# Fitting a minibinder to an abalone thioredoxin-like protein

How can a binder cover a tryptophan, prolines and a methionine while also satisfying the charges and backbone polar groups beside them? That was the problem posed by this site on a thioredoxin-like protein from Haliotis. All structures and binding changes described here are a computational model's predictions, not experimental observations.

The target, possibly one domain of the full protein: MQMLTTKAGFDQALASSAGLVVVFFTADWSGPCRMMKPEAELMATKYSNVAFFMVNVDENSDTAEKCKIEGLPTFKFYKNGTEVDSLVGASGAGFEDKITHNQ

The starting 92-residue minibinder: QNLSEKELEDVIYVLFYFFYEGGVTSFSEILDYIRRKAGRDVDVTKSDVEEVLDAFDMDDYEELERIVEESDDEDESFEKFKDVIEDVLENQ

Predicted complex (target, then binder):
Amino acid sequence: MQMLTTKAGFDQALASSAGLVVVFFTADWSGPCRMMKPEAELMATKYSNVAFFMVNVDENSDTAEKCKIEGLPTFKFYKNGTEVDSLVGASGAGFEDKITHNQ
Amino acid sequence: QNLSEKELEDVIYVLFYFFYEGGVTSFSEILDYIRRKAGRDVDVTKSDVEEVLDAFDMDDYEELERIVEESDDEDESFEKFKDVIEDVLENQ
């Protein structure tokens, strides 16, 4: 999964993606984020028509603030540059359900 | 390297936070939790937490999760976490 390191890179990723985009907001000091990373990587492999990206909230705080990230991990779901869904927390089953429902 | 008793207690409460508490909105919430549980000042940094988490593999996390699921007693969980942490950090 590609790490988006700037707000401009985040905006460009959303603008240039044709289908569902999933953004995983994470921090290296968050145990739940570390536990969810392998699951997110599996989903990126399983759903190859879905674009997956990461944002580290400490390294790209402008993006995290704009997206109003209030807990970690957070997954944001976008279509045509617009947020269509969100998931807060480390739920593997909940994560995959959101992917399938928003495809 | 051997951890002081205070350092070990800090590590235990970091891991307790991840297994027993809800989502994390900022690092300061982790610090506030440790201060409340330990009843003392702490100076744990993001790098300290990251280093602890780097030492644990998925089998180690599964062991900690099992301890949480099998015990209703926080004191028992504390001692079992202590044993796991000491093994992991001393072998790394």

Each round edited the best design so far, called the parent. Target residues are labelled as such, and all others belong to the binder.

## Around the target's tryptophan

Round 1 made Val49→Leu, Glu50→Tyr and Leu53→Thr in helix 3, where all three original residues touched target Trp29. Predicted affinity fell sharply. No reliable pose emerged, perhaps because the tryptophan's seat had been reshaped.

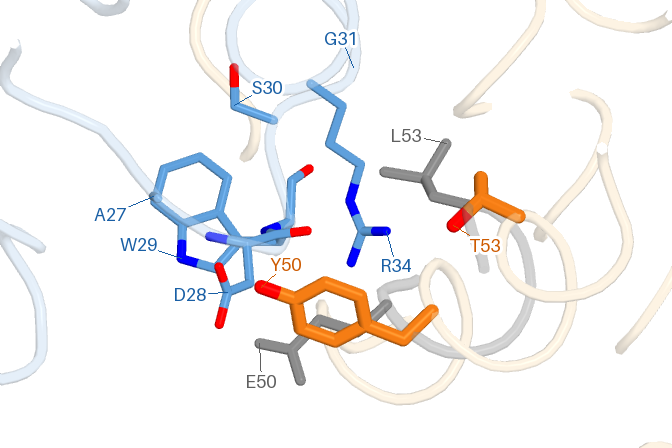
Leu53→Thr and Glu50→Tyr overlaid on the parent's pose near target Trp29 and Arg34, with old side chains gray, new ones orange and target residues blue. Throughout, dashed lines are the polar contacts of just the one model drawn; the text goes by what most predictions agree on, which may be fewer bonds.

Round 2 combined Val24→Thr, at a marginal loop contact, with Phe27→Val and Lys46→Tyr. Phe27 and Lys46 lay against target Trp29, and Lys46 formed a salt bridge with target Asp58. The modelled interface deteriorated badly. Placement became uncertain, plausibly through loss of both aromatic packing and charge pairing.

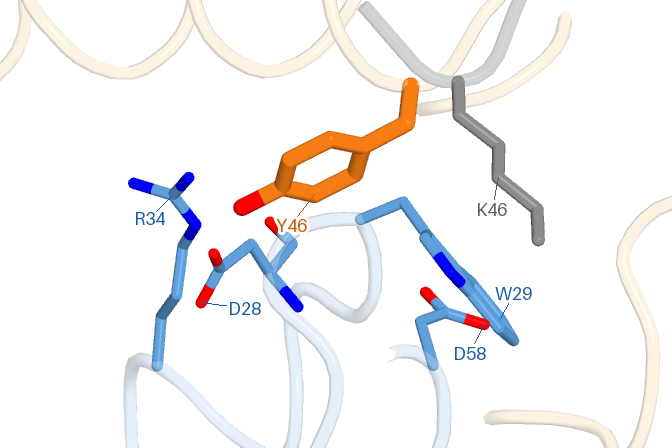
Lys46→Tyr overlaid on the parent's pose near target Trp29 and Asp58.

Round 3 tried Phe27→Ile and Glu50→Lys. Both old residues touched target Trp29, and Glu50 sat near the like charge of target Asp28. The pair was predicted to be very harmful. Ile27 still reached the tryptophan, but Lys50 and Ile30 did not, so lost packing may have outweighed any electrostatic relief.

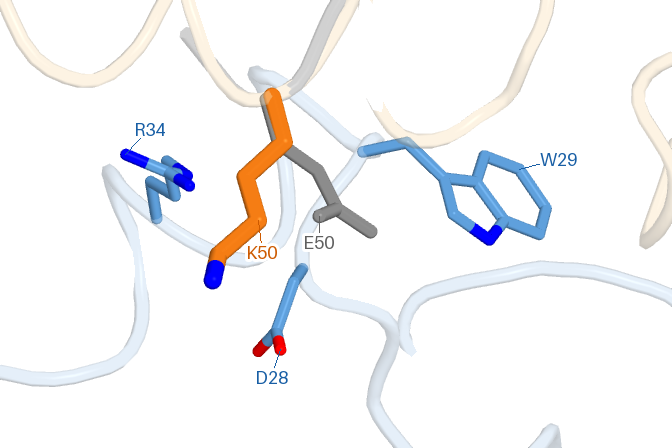
Glu50→Lys beside target Asp28 and Trp29.

Round 4 paired Phe18→Tyr, in helix 1 against target Ser30, Gly31 and Pro32, with Lys46→His at the salt bridge. The modelled interaction got much weaker. Tyr18 hydrogen-bonded to target Ser30 and the backbone of target Leu72, but His46 lost the bridge, possibly the greater effect.

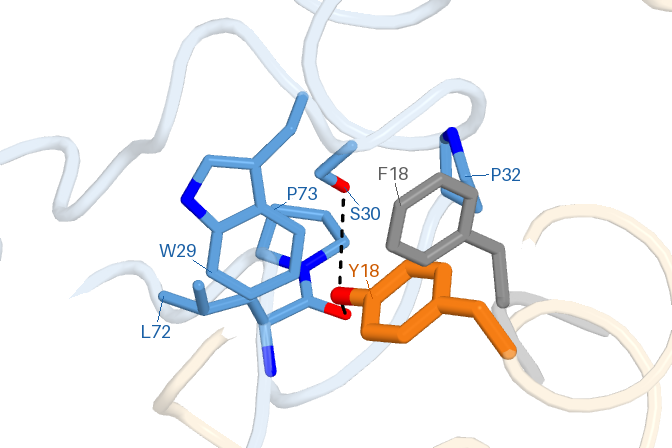
Phe18→Tyr near target Ser30 and Leu72, with the parent overlaid on the new pose.

Round 5 made Glu50→Asp, beside target Asp28 and Trp29, and Leu53→Ile, against target Trp29, Gly31 and Arg34. Predicted affinity dropped steeply. The binder could not be placed confidently, suggesting that length or branching mattered even with the chemistry conserved.

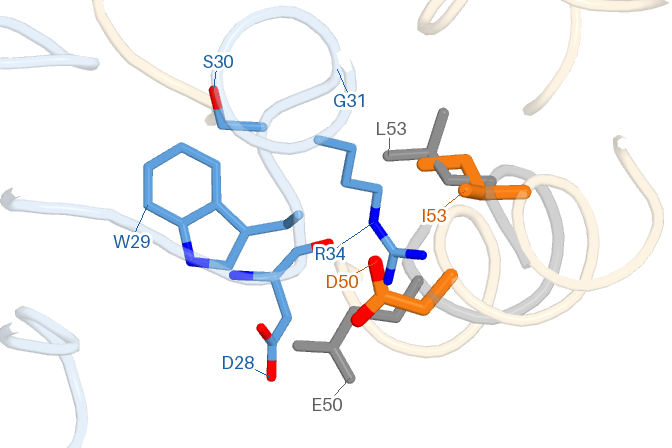
Leu53→Ile and Glu50→Asp overlaid on the parent's pose near target Asp28, Trp29 and Arg34.

Round 6 brought together Ser26→Gln, Lys46→Leu and Glu50→Asp. Ser26 only grazed target Trp29, while the others rested against it. The set was predicted to be strongly deleterious. It gave no dependable pose, and leucine could not have kept the salt bridge.

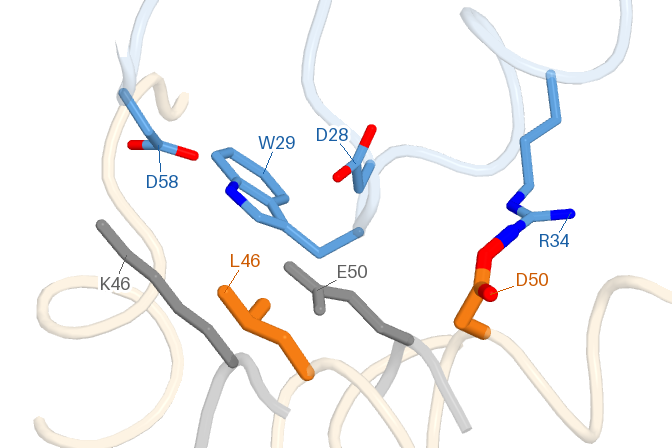
Glu50→Asp and Lys46→Leu near target Asp28, Trp29 and Asp58.

Round 7 combined Phe18→Tyr, beside target Pro32, with Ile30→Glu and Glu50→Leu, both at contacts with target Trp29. The modelled interface deteriorated greatly. Tyr18 bonded to the backbone of target Leu72, but positions 30, 49 and 50 all left the tryptophan, whose ring probably suited a hydrophobic neighbour at 30.

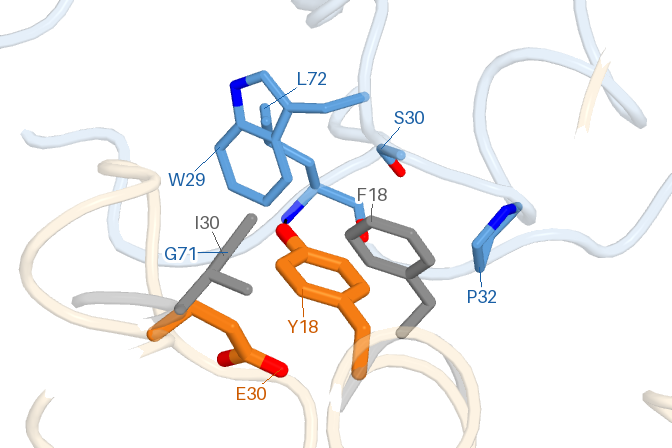
Phe18→Tyr and Ile30→Glu near target Trp29 and Leu72, with the parent overlaid on the new pose.

Round 8 made Ile30→Phe and Leu53→Glu, replacing two neighbours of target Trp29, plus Tyr61→His, where tyrosine brushed target Arg34. Predicted affinity fell far, leaving the starting design as parent. The pose was unresolved, perhaps because a charge had entered a hydrophobic contact.

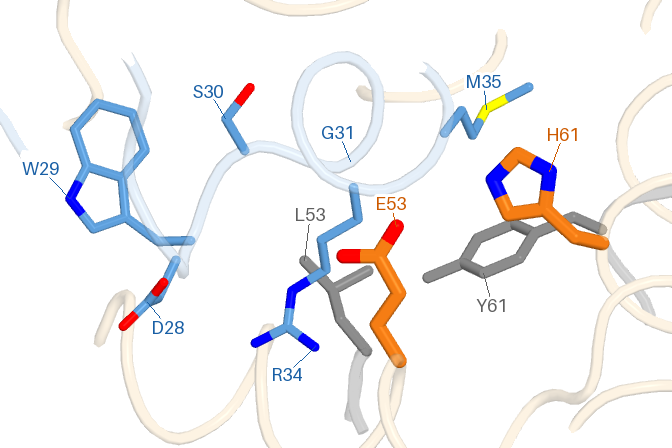
Leu53→Glu and Tyr61→His overlaid on the parent's pose near target Trp29 and Arg34.

## The binder's loop and neighbouring helices

Round 9 tried Gly23→Ala, in the loop skimming target Leu72, and Ile30→Leu, in helix 2 against target Trp29. Predicted affinity rose, and this design became the parent. Leu30 kept the tryptophan contact, while target Leu72 gained packing from Phe18 and a backbone hydrogen bond from Gly22. Alanine may have steadied the loop, although neither edit was tested alone.

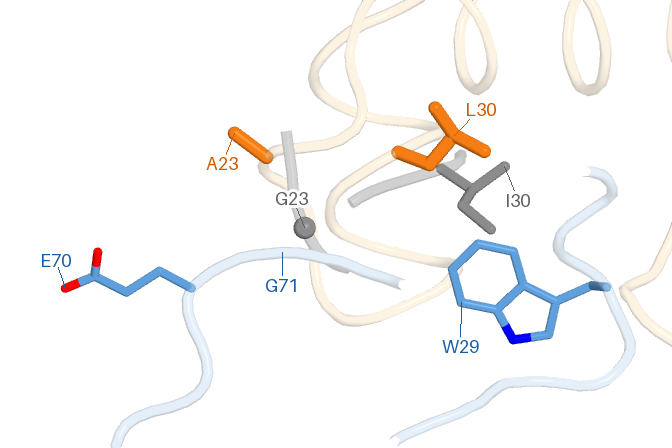
Gly23→Ala and Ile30→Leu near target Trp29, Glu70 and Gly71, with the earlier binder overlaid on the new pose.

Round 10 joined Val24→Tyr, at a light contact with target Glu70 through Leu72, to Lys46→Asn and Leu53→Ser, both beside target Trp29. The modelled interaction got far weaker. No trustworthy pose remained, probably reflecting the removal of a positive charge and hydrophobic bulk.

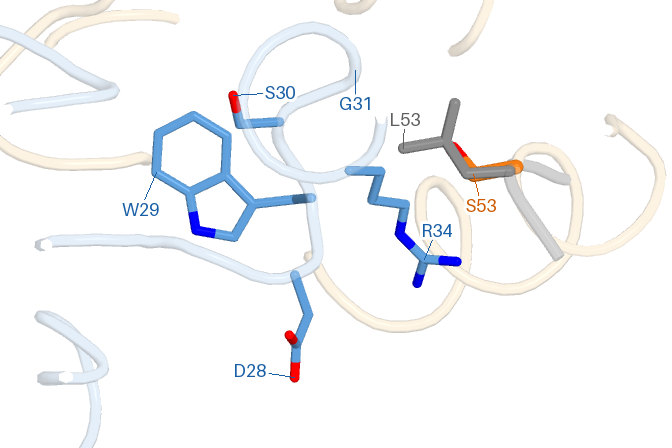
Leu53→Ser overlaid on the parent's pose near target Trp29, Gly31 and Arg34.

## Along the target's helix

Round 11 made Asp54→Tyr, at a salt bridge with target Arg34, and Tyr61→Met, in helix 4, where the parent's ring covered target Gly31, Arg34 and Met35. The pair was predicted to be harmful. The arginine gained hydrogen bonds to the binder's backbone and contact with Met58, apparently too little to replace its bridge and its packing with positions 53 and 61.

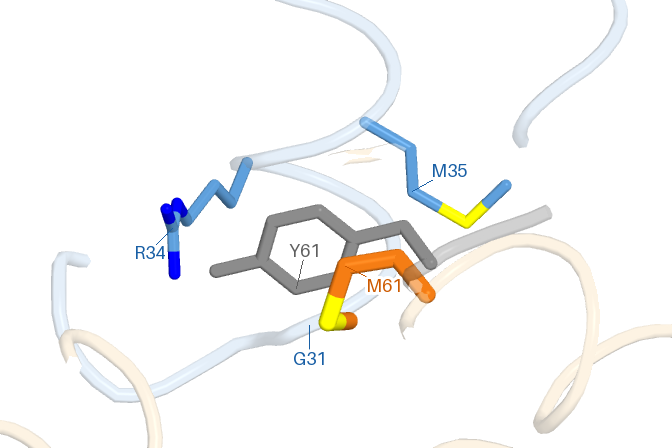
Tyr61→Met beside target Gly31, Arg34 and Met35.

Round 12 coupled the reversion Ala23→Gly, near target Glu70 and Gly71, with Leu53→Ile, against target Trp29, Gly31 and Arg34. Predicted affinity fell heavily. Ile53 missed target Gly31, so altered branching, a looser loop or both may have been responsible.

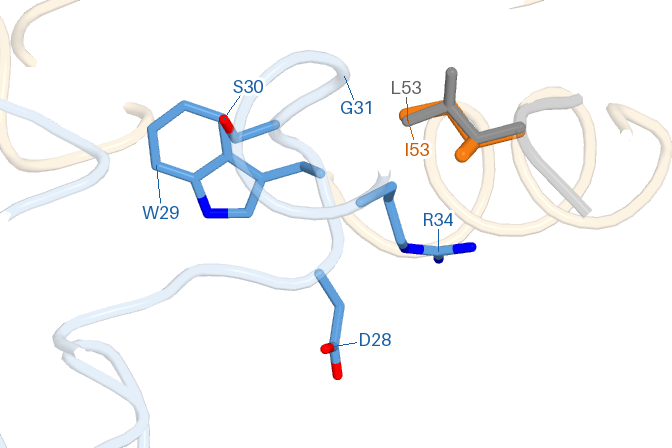
Leu53→Ile beside target Trp29, Gly31 and Arg34.

Round 13 combined Ala23→Gly in the loop with Met58→Glu and Tyr61→Leu. Met58 had touched target Met35 and Pro38, and Tyr61 lay along the same target helix. The modelled interface deteriorated severely. No clear pose was found, and glutamate seemed a poor partner for that nonpolar patch.

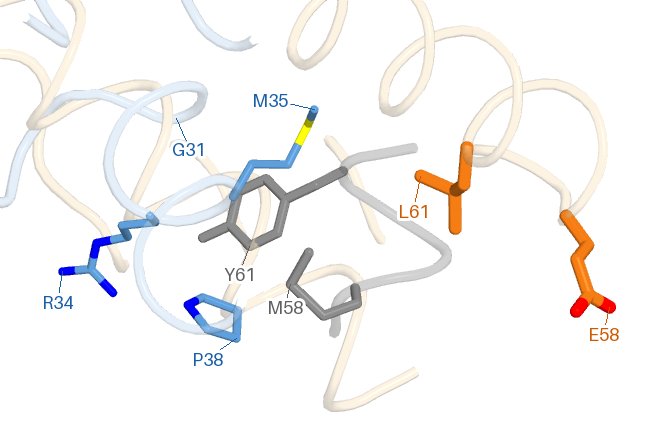
Tyr61→Leu and Met58→Glu overlaid on the parent's pose near target Met35 and Pro38.

Round 14 made Leu30→Ile and Leu53→Phe, replacing two leucines on target Trp29. Together they were predicted to be highly deleterious. The binder's position was uncertain. Since the starting design had accommodated Ile30, crowding by Phe53 was a plausible cause.

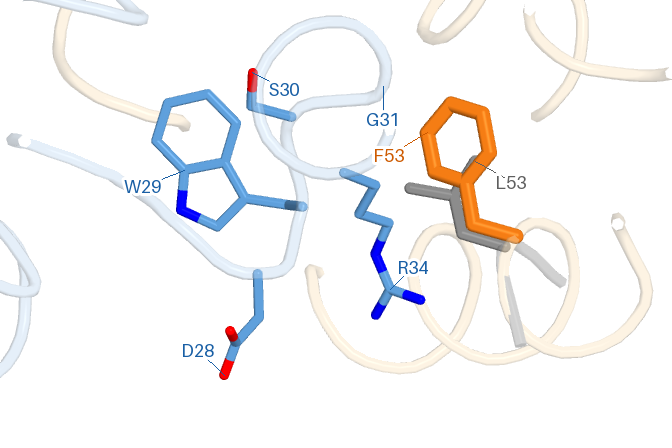
Leu53→Phe beside target Trp29, Gly31 and Arg34.

Round 15 tried Phe19→Trp, over target Gly31 and Pro32, with Phe27→Met and Leu30→Phe, both on target Trp29. The modelled interaction got weaker. Trp19 and Met27 kept those partners and Thr25 reached target Leu72, but Phe30 made no lasting contact, suggesting that its ring fitted poorly.

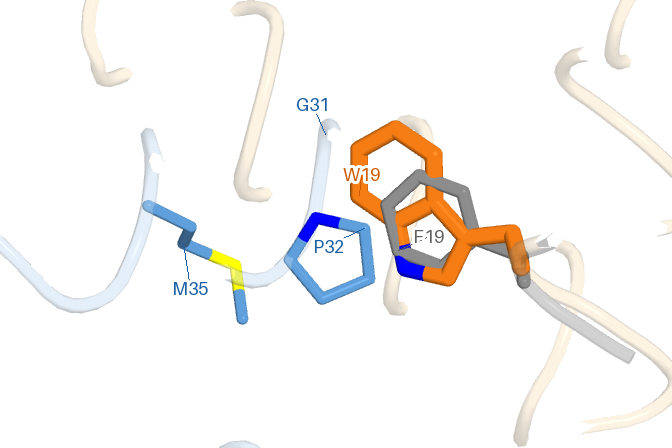
Phe19→Trp beside target Gly31, Pro32 and Met35.

Round 16 made Phe27→Tyr on target Trp29, Asp54→Leu at the bridge to target Arg34, and Glu65→Arg on target Met35. Predicted affinity fell. Tyr27 and Arg65 retained their packing, and Arg65 hydrogen-bonded to the backbone of target Ala90, but the lost salt bridge likely cost more.

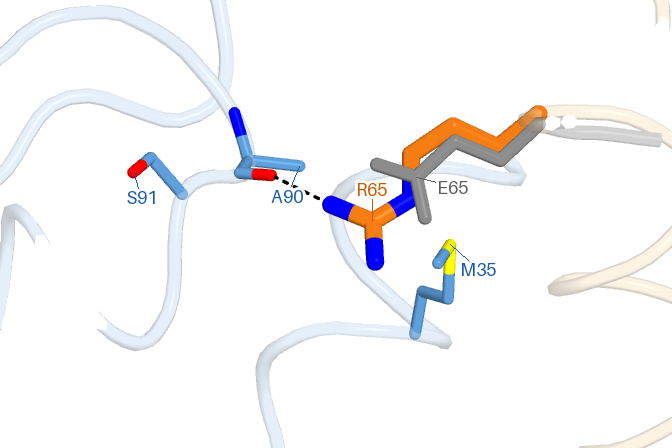
Glu65→Arg near target Met35 and Ala90.

## Backbone groups around the target's proline

Round 17 combined Phe18→Asn, Gly22→Gln and Val68→Ala. Phe18 had touched target Trp29, Ser30, Pro32 and Leu72, Gly22 had bonded to that leucine's backbone, and Val68 had no persistent contact. The modelled interface improved, and all three edits were carried forward.

Asn18 hydrogen-bonded to target Ser30 and the backbone of target Gly31. Gln22 kept the existing backbone bond and added a hydrogen bond to the backbone of target Ala90. Both residues lay against target Pro32, and Val24 gained a backbone bond with target Leu72. Amides can donate and accept hydrogen bonds, which probably suited this polar edge. Ala68 stayed out of contact, though the edits' contributions were not separated.

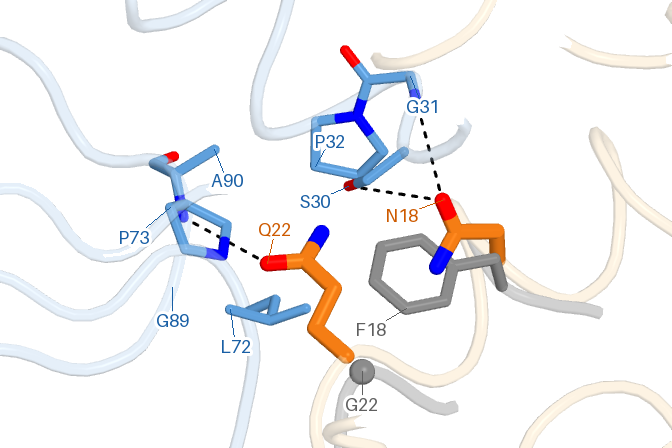
Phe18→Asn and Gly22→Gln among target Ser30, Gly31, Pro32, Leu72 and Ala90.

## The target's methionine patch

Round 18 paired Arg35→Gly, at a binder position without steady target contact, with Met58→Val, against target Met35 and Pro38. Predicted affinity fell sharply. No convincing pose emerged. Glycine may have destabilized helix 2, or valine may have lacked methionine's reach.

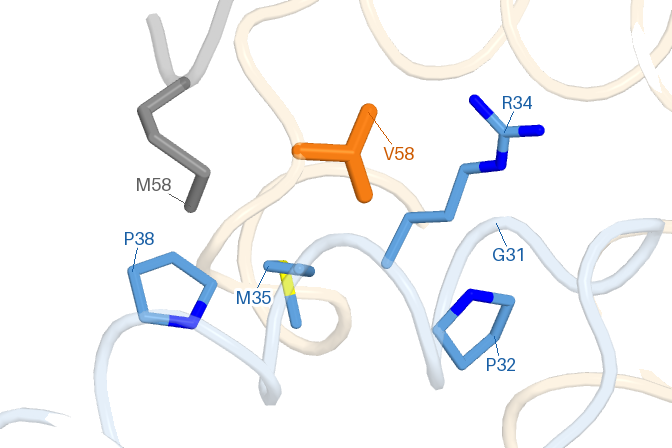
Met58→Val overlaid on the parent's pose near target Met35 and Pro38.

Round 19 made Asp57→Ser, at a loop position with no regular partner, alongside Met58→Val and Tyr61→Leu, both on target Met35. The modelled interaction got much weaker. The complex was again poorly defined, possibly because smaller side chains left the target's helix uncovered.

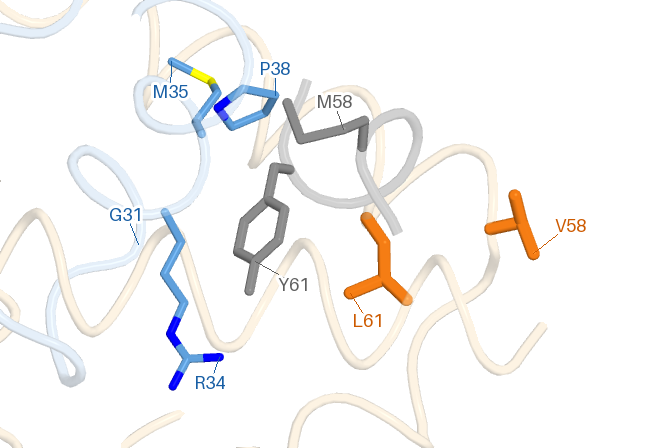
Tyr61→Leu and Met58→Val overlaid on the parent's pose near target Arg34, Met35 and Pro38.

## The whole interface

The best design came from round 17 and carried Phe18→Asn, Gly22→Gln, Gly23→Ala, Ile30→Leu and Val68→Ala. Its interface was modelled confidently and was predicted to be greatly improved over the start.

Its sequence: QNLSEKELEDVIYVLFYNFYEQAVTSFSELLDYIRRKAGRDVDVTKSDVEEVLDAFDMDDYEELERIAEESDDEDESFEKFKDVIEDVLENQ

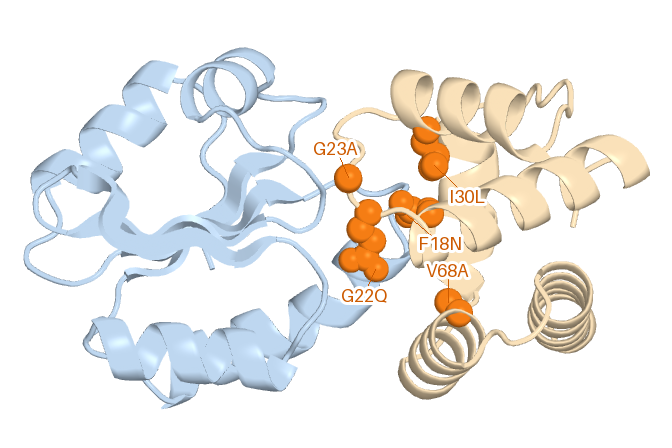
The final complex, with the target pale blue, the binder pale orange and side chains that differ from the start as orange spheres.

The predictions favored surrounding target Trp29 with an aromatic Phe27, aliphatic Leu30, Val49 and Leu53, and the long side chains of Lys46 and Glu50. They favored keeping the salt bridges from Lys46 to target Asp58 and from Asp54 to target Arg34, and covering the target's helix with the large side chains of Phe19, Met58 and Tyr61. Around target Pro32, they preferred amides at 18 and 22, with an alanine-containing loop paired to the backbone of target Leu72.

Because edits always came in groups, lessons about single positions remain inferences. The disfavored designs put charges at 30, 53 or 58, added rings at 30 or 53, shortened 58 or 61, or gave up a salt bridge. Every design that replaced Glu50 or Leu53 was predicted to bind far more weakly, even when the replacement looked conservative.